The target is an alpha/beta fold hydrolase from Methanobrevibacter.

Target sequence: MKLNYVVEGKGEPLIFLHGLSDDLRYWEVLTSTLKKKYQVIRIDLRGHGESELGDDEITIDTYADDLKDLLDDLKIDAGNLIGFSLGGRCCNGFCNQISELCIFDCIDVNFCEMR

Starting nanobody, numbered sequentially along the chain: QVQLVESGGGPVEAGGSLRLSCAASGRTDGDYIMAWFRQAPGKEREFLSVLLSGNDYTSIADSVKGRFTMSRDPAKITVYLQMNGLKPEDTAVYYCAADAVIRVTGGRQEVSGDDWGQGTQVTVSS

A model of the two together, with the target as the first chain:
């Protein structure tokens, strides 16, 4: 199962996770400037946009596993996860899974300064 | 603006090897995304390989996987395309592109680039 995503720009990775009923286009305006300084990765969460729903039971852990597989495929082992609504829950779930090696900053845009 | 110069093309016998180079100027430092494409006579431009310098991620098109390898010079903004086991079908003008965008849809990767070099001719004889 592979998620839909777009990679643009260069520099420190910023990975964007949209909310329920949205897709990676949610971030287009914000990232159009950020890609001049950062490596921007926008993703369609499972069952959204062009990403398939799949056969797995859908939980926050499922979204976190999908994200881990994507980041491993792109060889991204550190960076910033920016999530809105559902996306914020997904990035927090991911960061909880890897807490022993917490090498990602998780930013939930609904609650600025969470770290 | 990035200025791109491809080099290293030329005539080669089937089964032979070539290493193409693409040097970028107008960029002072930092990471980059660069890609190789080719265009054979009468055909559309074909994606070959993309490299993200920041994480050393590379992706190679299935049509040339196992024969072509993309790499970079760690000291300067230069990427390479190592081409082995060349066939007459590999005859084309080879281009590099800067600021490539990677899009994956339905498990299928598409790479686009608008800033092309002038290209370097590769001609494979039988």
């Amino acid at each position: 199962m592979k998620l839909n995503y777009v990679v643009e720009g260069k520099g420190e990775p910023l990975i964007f996770l949209h909310g329920l009923s949205d897709d990676l286009r949610y971030w287009e305006v914000l990232t159009s400037t950020l890609k001049k300084k950062y490596q921007v990765i926008r993703i369609d969460l499972r069952g959204h946009g062009e990403s398939e729903l799949g056969d797995d039971e859908i939980t926050i852990d499922t979204y976190a596993d999908d994200l881990k597989d994507l980041l491993d495929d792109l060889k991204i082992d550190a960076g910033n996860l920016i999530g809105f609504s559902l996306g914020g829950r997904c990035c927090n779930g991911f960061c909880n899974q890897i807490s022993e090696l917490c090498i990602f900053d998780c930013i939930d845009v609904n609650f600025c300064e969470m770290r | 603006q990035v200025q791109l110069v491809e080099s290293g093309g030329g005539p080669v016998e089937a089964g032979g090897s070539l290493r193409l180079s693409c040097a970028a100027s107008g960029r002072t430092d930092g990471d980059y995304i660069m890609a190789w494409f080719r265009q054979a006579p009468g055909k559309e431009r074909e994606f070959l390989s993309v490299l993200l310098s920041g994480n050393d991620y590379t992706s190679i098109a299935d049509s040339v996987k196992g024969r072509f390898t993309m790499s970079r010079d760690p000291a300067k903004i230069t990427v390479y395309l190592q081409m082995n086991g060349l066939k007459p079908e590999d005859t084309a003008v080879y281009y590099c592109a800067a600021d490539a965008v990677i899009r994956v849809t339905g498990g299928r990767q598409e790479v686009s680039g608008d800033d092309w070099g002038q290209g370097t001719q590769v001609t494979v004889s039988s």

All structures and binding changes here come from a computational model that assesses predicted interfaces, and none is measured.

## Trial 1: Y32S and I102R

With Y32S in CDR1 and I102R in CDR3, the nanobody is predicted to bind far worse. Originally, its Tyr32 only grazes target Lys10, while Ile102 forms a backbone-to-backbone hydrogen bond with target Val7. The variant cannot be placed reliably. A charged arginine may suit valine's nonpolar surroundings poorly, but either mutation could be responsible.

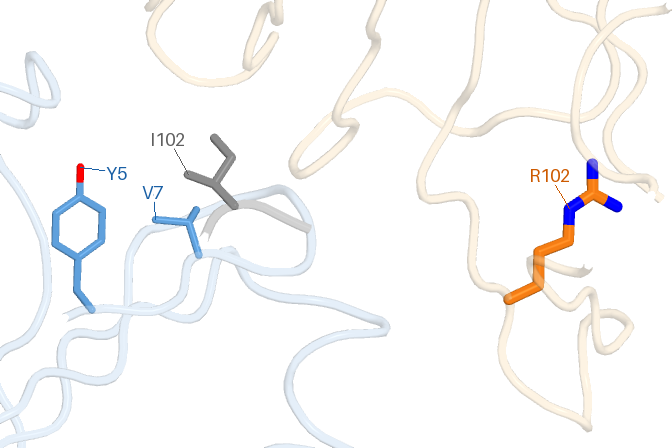
I102R, overlaid on the earlier pose near target Tyr5 and Val7, with the old side chain gray, the new one orange and target residues blue. These views use one predicted model apiece and draw its polar contacts as dashes; the text goes by what most predictions agree on, which may be fewer bonds.

## Trial 2: I33H and I102F

The calculation strongly disfavors I33H in CDR1 together with I102F. Binder Ile33 rests against target Glu8, so both mutations put rings where branched aliphatic side chains meet the same target strand. No dependable binding geometry emerges to show which is at fault.

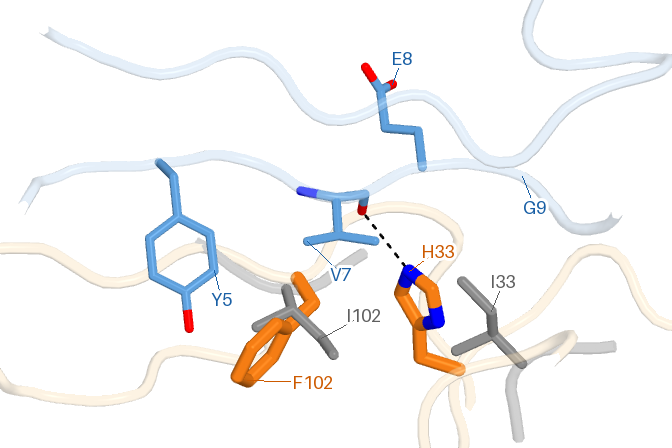
I102F and I33H beside target Tyr5, Val7, Glu8 and Gly9.

## Trial 3: V101T and I102Y

Predicted binding is improved by V101T and I102Y, both in CDR3. Threonine resembles valine in shape, so binder Thr101 keeps the contact with target Glu8 while adding a hydrogen bond to it. Tyr102 retains the backbone bond to target Val7 and also lies against Tyr5 and Val7.

Either addition could outweigh the loss of contact between binder Asn55 and target Lys75. This variant becomes the parent sequence.

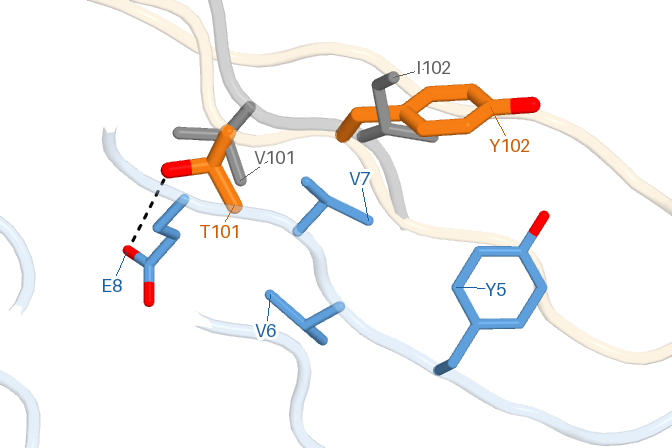
I102Y and V101T along target Tyr5, Val6, Val7 and Glu8.

## Trial 4: L52T

L52T in CDR2 leaves predicted binding essentially unchanged. Binder Leu52 sits against target Val7, whereas the shorter threonine only brushes Val7 and Gln39. Perhaps in compensation, binder Tyr32 and Ser53 gain contact with target Lys10, and Ser53 hydrogen-bonds to the Gly11 backbone. The mutation is not kept.

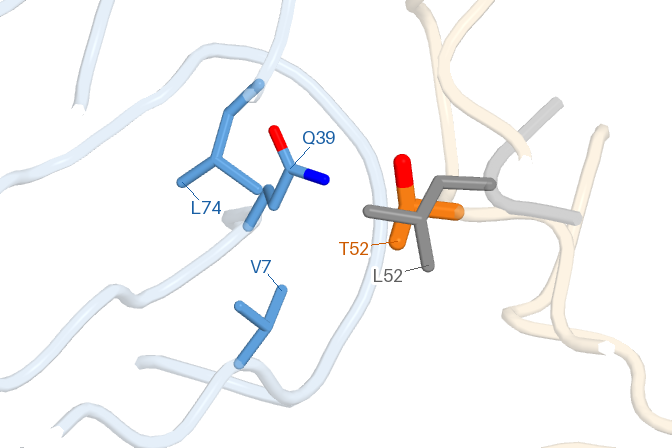
L52T near target Val7, Gln39 and Leu74.

## Trial 5: G30S

The nanobody is predicted to bind better with G30S in CDR1. Neither residue touches the target consistently, so contacts do not explain the gain. Serine allows fewer backbone conformations than glycine and might steady the loop. Ser30 joins the parent sequence.

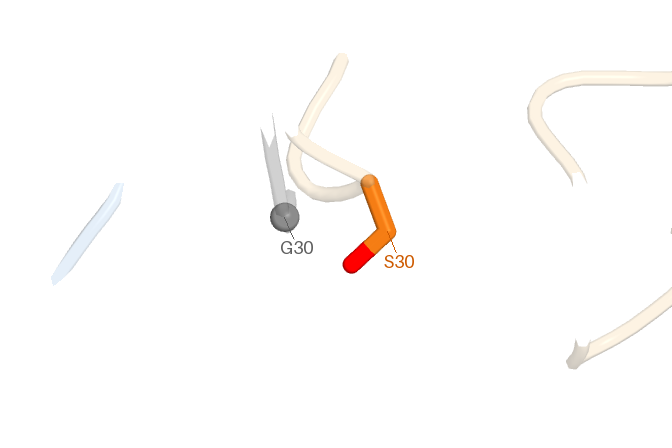
G30S, with no target residue close enough to draw.

## Trial 6: D29V, Y57N and T101N

Combining D29V, Y57N and T101N, one in each CDR, is predicted to be severely damaging. In the parent sequence, Asp29 forms a salt bridge with target Lys10, Tyr57 covers the helix residues Asp73 and Leu74, and Thr101 hydrogen-bonds to Glu8. A charge and a ring are removed and a hydrogen-bonding side chain is reshaped all at once, and the model finds no trustworthy placement.

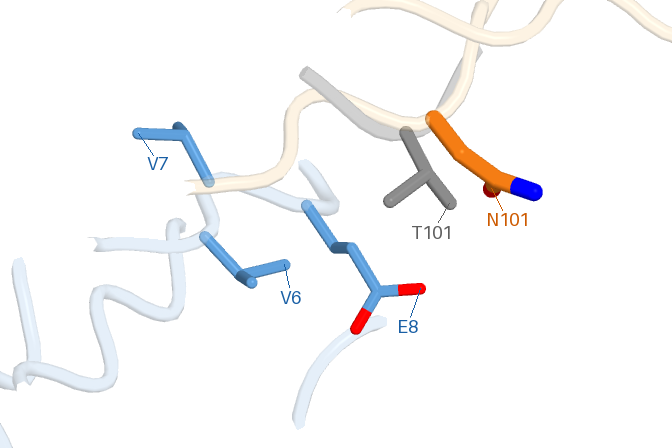
T101N, overlaid on the earlier pose near target Val6, Val7 and Glu8.

## Trial 7: D31L, I33L and Y102L

D31L, I33L and Y102L make the nanobody much less likely to bind, by the model. Binder Leu33 loses isoleucine's contacts with target Val7 and Glu8, and Leu102 still holds Val7 but no longer reaches Tyr5.

CDR1 also rearranges. Its residues 29 and 31 make backbone hydrogen bonds to target Lys10, and Tyr32 meets Glu8 and Gly9, but the Asp29 salt bridge disappears. The new contacts apparently do not repay the losses.

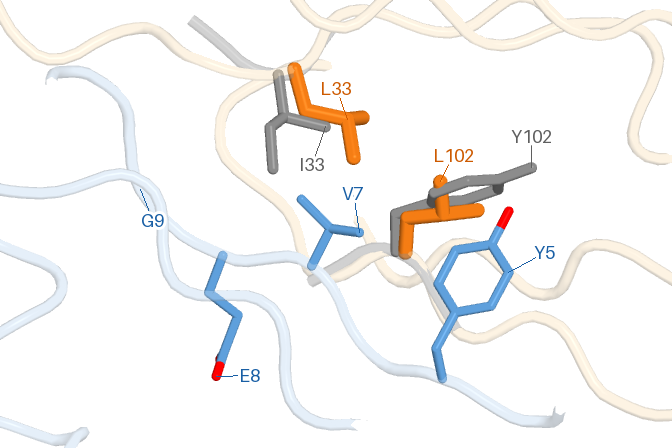
Y102L and I33L beside target Tyr5, Val7, Glu8 and Gly9.

## Trial 8: I33G and R103F

Predicted binding is sharply reduced by I33G with R103F in CDR3. Binder Phe103 touches target Val6 as the arginine does, but Gly33 has no side chain to reach Val7 and Glu8. Binder Asp31 also leaves target Lys10, and Asn55 trades its hydrogen bond to Gln39 for one to the Lys75 backbone, while Ser53 picks up Lys10 and Gln39. The emptied space at position 33 is a plausible cause, though it is not tested alone.

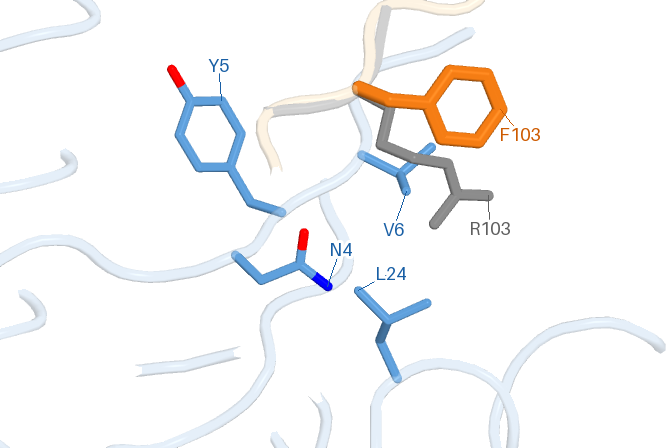
R103F among target Asn4, Tyr5, Val6 and Leu24.

## Trial 9: N55D, T101H and R103L

N55D in CDR2, with T101H and R103L, is heavily disfavored by the calculation. Binder Asn55 hydrogen-bonds to target Gln39 and the Leu74 backbone. Aspartate has a similar shape, but its side chain cannot donate to a backbone carbonyl. The CDR3 residues facing target Glu8 and Val6 change too, and the variant's position is too uncertain to assign blame.

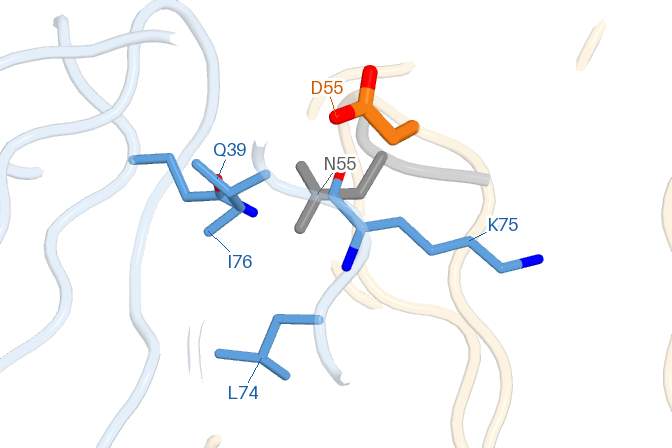
N55D, overlaid on the earlier pose near target Gln39, Leu74, Lys75 and Ile76.

## Trial 10: Y57W and Y102V

The variant carrying Y57W and Y102V is predicted to bind worse. Binder Trp57 stays against target Leu74 and hydrogen-bonds to the Asp73 backbone. Val102 preserves the backbone bond to target Val7 but loses the ring's contacts with Tyr5 and Val7, which may be the main cost.

Binder Ile33 and Thr105 also lose target Val7 and Glu50, respectively. A new salt bridge from binder Asp99 to Lys10 and a hydrogen bond from Asp31 to the Gly11 backbone seem insufficient compensation.

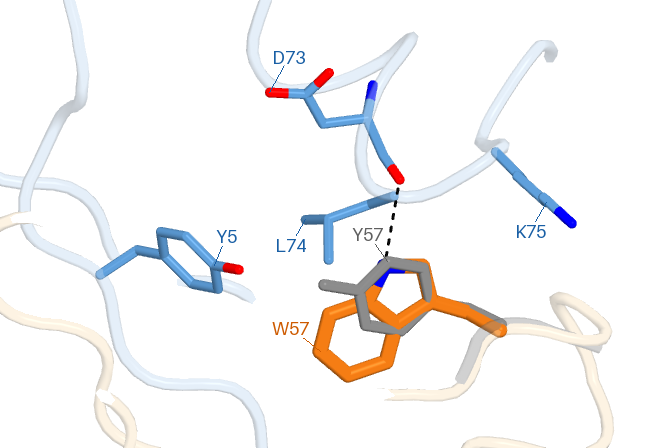
Y57W beside target Tyr5, Asp73, Leu74 and Lys75.

## Trial 11: L52D and A100I

Predicted binding falls steeply with L52D and the CDR3 mutation A100I. Binder Leu52 contacts target Val7, and Ala100 just skims it. The model cannot settle on a complex for the variant. Burying a negative charge beside valine could be costly, as could crowding from isoleucine.

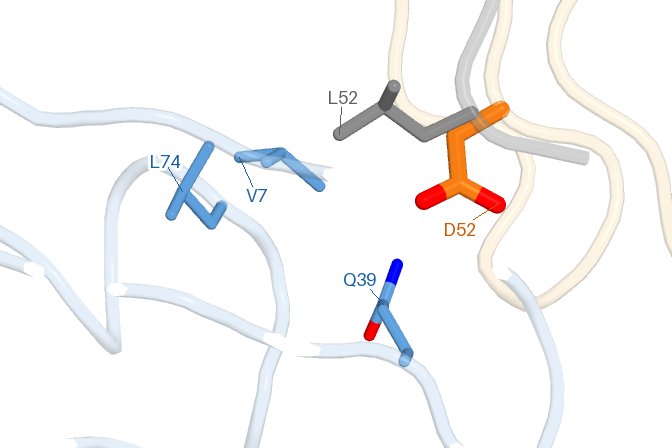
L52D, overlaid on the earlier pose near target Val7, Gln39 and Leu74.

## Trial 12: N55I

N55I alone is predicted to be highly damaging, leaving no reliable binding geometry. Isoleucine's side chain cannot make the hydrogen bonds that binder Asn55 offers to target Gln39 and the Leu74 backbone. With nothing else mutated, this suggests that the small amide is an important anchor.

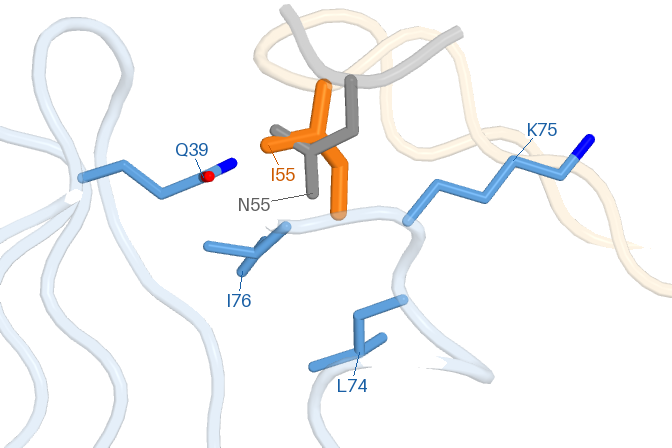
N55I near target Gln39, Leu74, Lys75 and Ile76.

## Trial 13: L52V, N55Q and G107Y

By the model, L52V, N55Q and the CDR3 mutation G107Y make binding far less likely. Binder Gln55 retains an amide, but its extra carbon may misalign it with target Gln39 and Leu74. Valine also shortens the side chain facing target Val7, and tyrosine adds bulk where Gly107 grazes target Lys2. With no convincing placement, these possibilities remain unresolved.

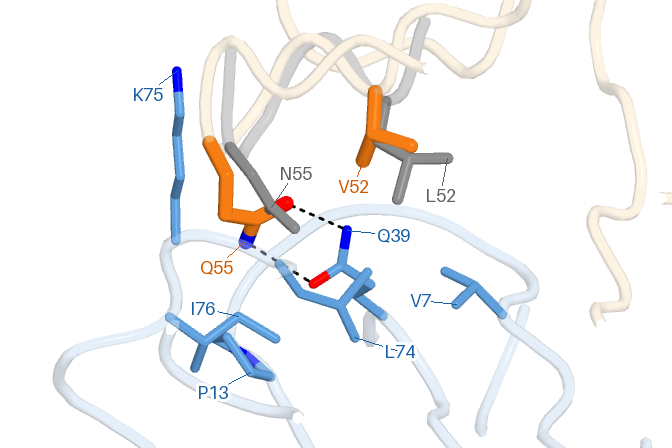
N55Q and L52V near target Val7, Pro13, Gln39, Leu74, Lys75 and Ile76.

## Trial 14: Y32G, I33L and L52N

The calculation favors Y32G, I33L and L52N together. Binder Asn52 gives up leucine's contact with target Val7 and hydrogen-bonds to Gln39. Asn55 releases Gln39 and gains a bond to the Lys75 backbone, so the two asparagines now share this polar patch.

Binder Gly32 lightly touches target Gly9 and Lys10, where tyrosine had no consistent contact. Leu33 loses Glu8 but keeps Val7, which it missed in trial 7, so its fit seems to depend on the accompanying mutations. All three enter the parent sequence, with the credit undivided.

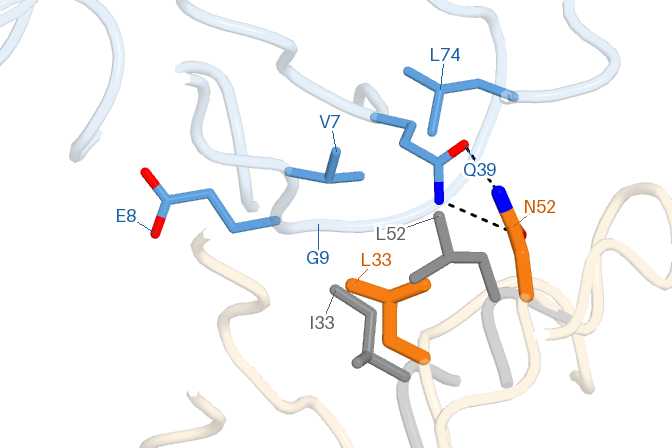
I33L and L52N near target Val7, Glu8, Gly9, Gln39 and Leu74.

## Trial 15: Y57K

With Y57K in CDR2, the nanobody is predicted to bind much worse. Binder Tyr57 now spans target Asp73, Leu74 and Lys75, whereas the lysine variant has no dependable placement. Lysine lacks the broad ring, and its charge may be unwelcome near Lys75 despite the neighboring Asp73.

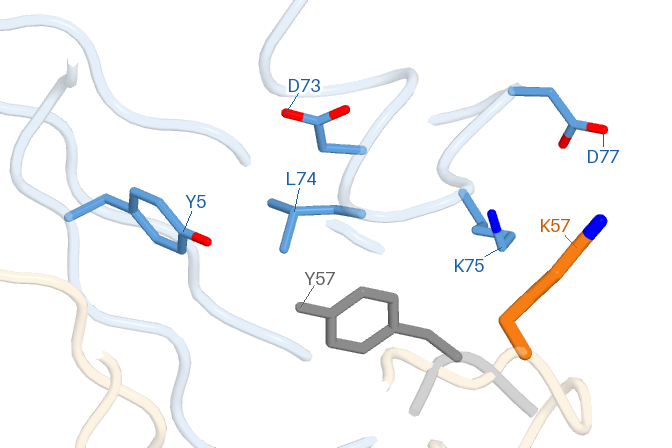
Y57K near target Tyr5, Asp73, Leu74, Lys75 and Asp77.

## Trial 16: Y57G

Y57G reduces predicted binding. Binder Gly57 retains only a faint contact with target Lys75, leaving Asp73 and Leu74 without the ring. The penalty is milder than for lysine, suggesting that the ring helps and that an unsuitable side chain here costs more than none.

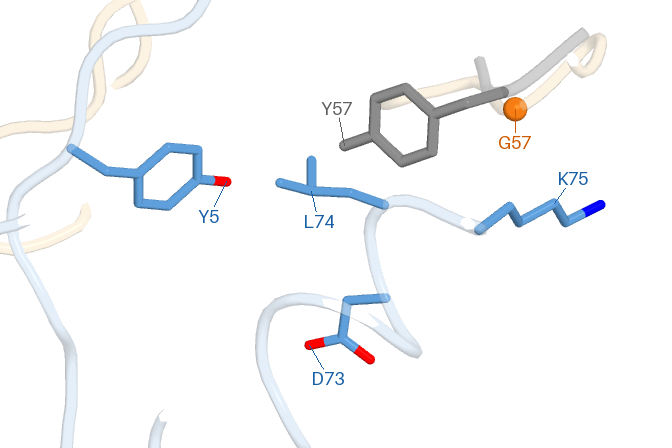
Y57G near target Tyr5, Asp73, Leu74 and Lys75.

## Trial 17: A100V

A100V in CDR3 is predicted to be advantageous. Binder Ala100 skims target Val7 and Glu8, and valine adds only a similarly light touch on Gly9, which explains little. Its branched side chain may favor an extended backbone next to the residues that pair with the target strand. The mutation is kept.

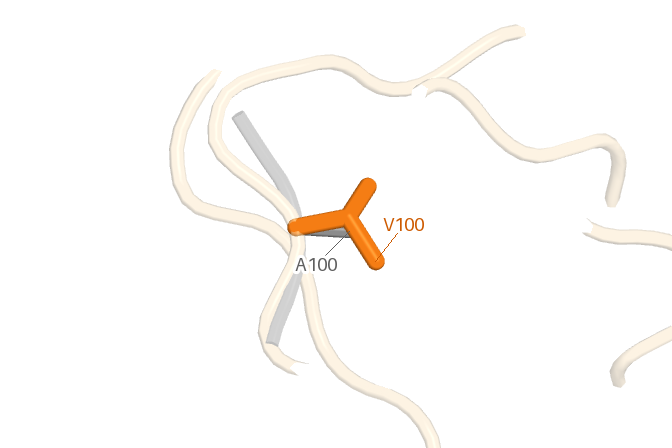
A100V, with no target residue close enough to draw.

## The resulting design

The best design carries G30S, Y32G, I33L, L52N, A100V, V101T and I102Y. It is predicted to bind far better than the starting nanobody, and its interface is modelled with confidence.

Final sequence: QVQLVESGGGPVEAGGSLRLSCAASGRTDSDGLMAWFRQAPGKEREFLSVLNSGNDYTSIADSVKGRFTMSRDPAKITVYLQMNGLKPEDTAVYYCAADVTYRVTGGRQEVSGDDWGQGTQVTVSS

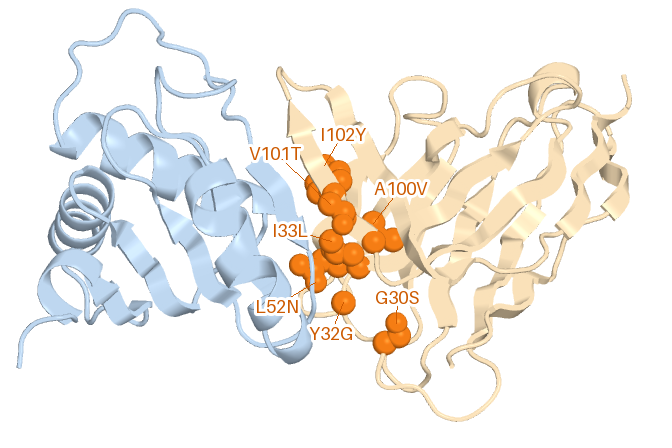
The whole final complex, with the target pale blue, the binder pale orange and side chains that differ from the start as orange spheres.

The predictions favor a CDR3 that pairs with the target's strand, through backbone hydrogen bonds from binder Tyr102 to Val7 and from Val104 to Tyr5. Around that pairing, they favor tyrosine at 102 covering target Tyr5 and Val7, with a small hydrogen-bond donor at 101 for Glu8, although these two arrived together. An aliphatic side chain at binder position 33 adds contact with Val7. Binder Arg103 rests on target Val6, despite the like charge of nearby Arg42, and Thr105 meets Asn4 and Glu50.

In CDR2, the model prefers short, neutral amides, with Asn52 bonding to target Gln39 and Asn55 to the Leu74 and Lys75 backbone. Position 57 appears to need a broad ring over target Asp73, Leu74 and Lys75. Binder Ser30 and Val100 each help predicted binding with little or no direct contact.

The clearest things to avoid in these predictions are isoleucine at binder position 55 and lysine or glycine at 57. Charged residues facing target Val7, glycine at 33 and a smaller side chain at 102 also look unfavorable, but that evidence comes only from combined mutations.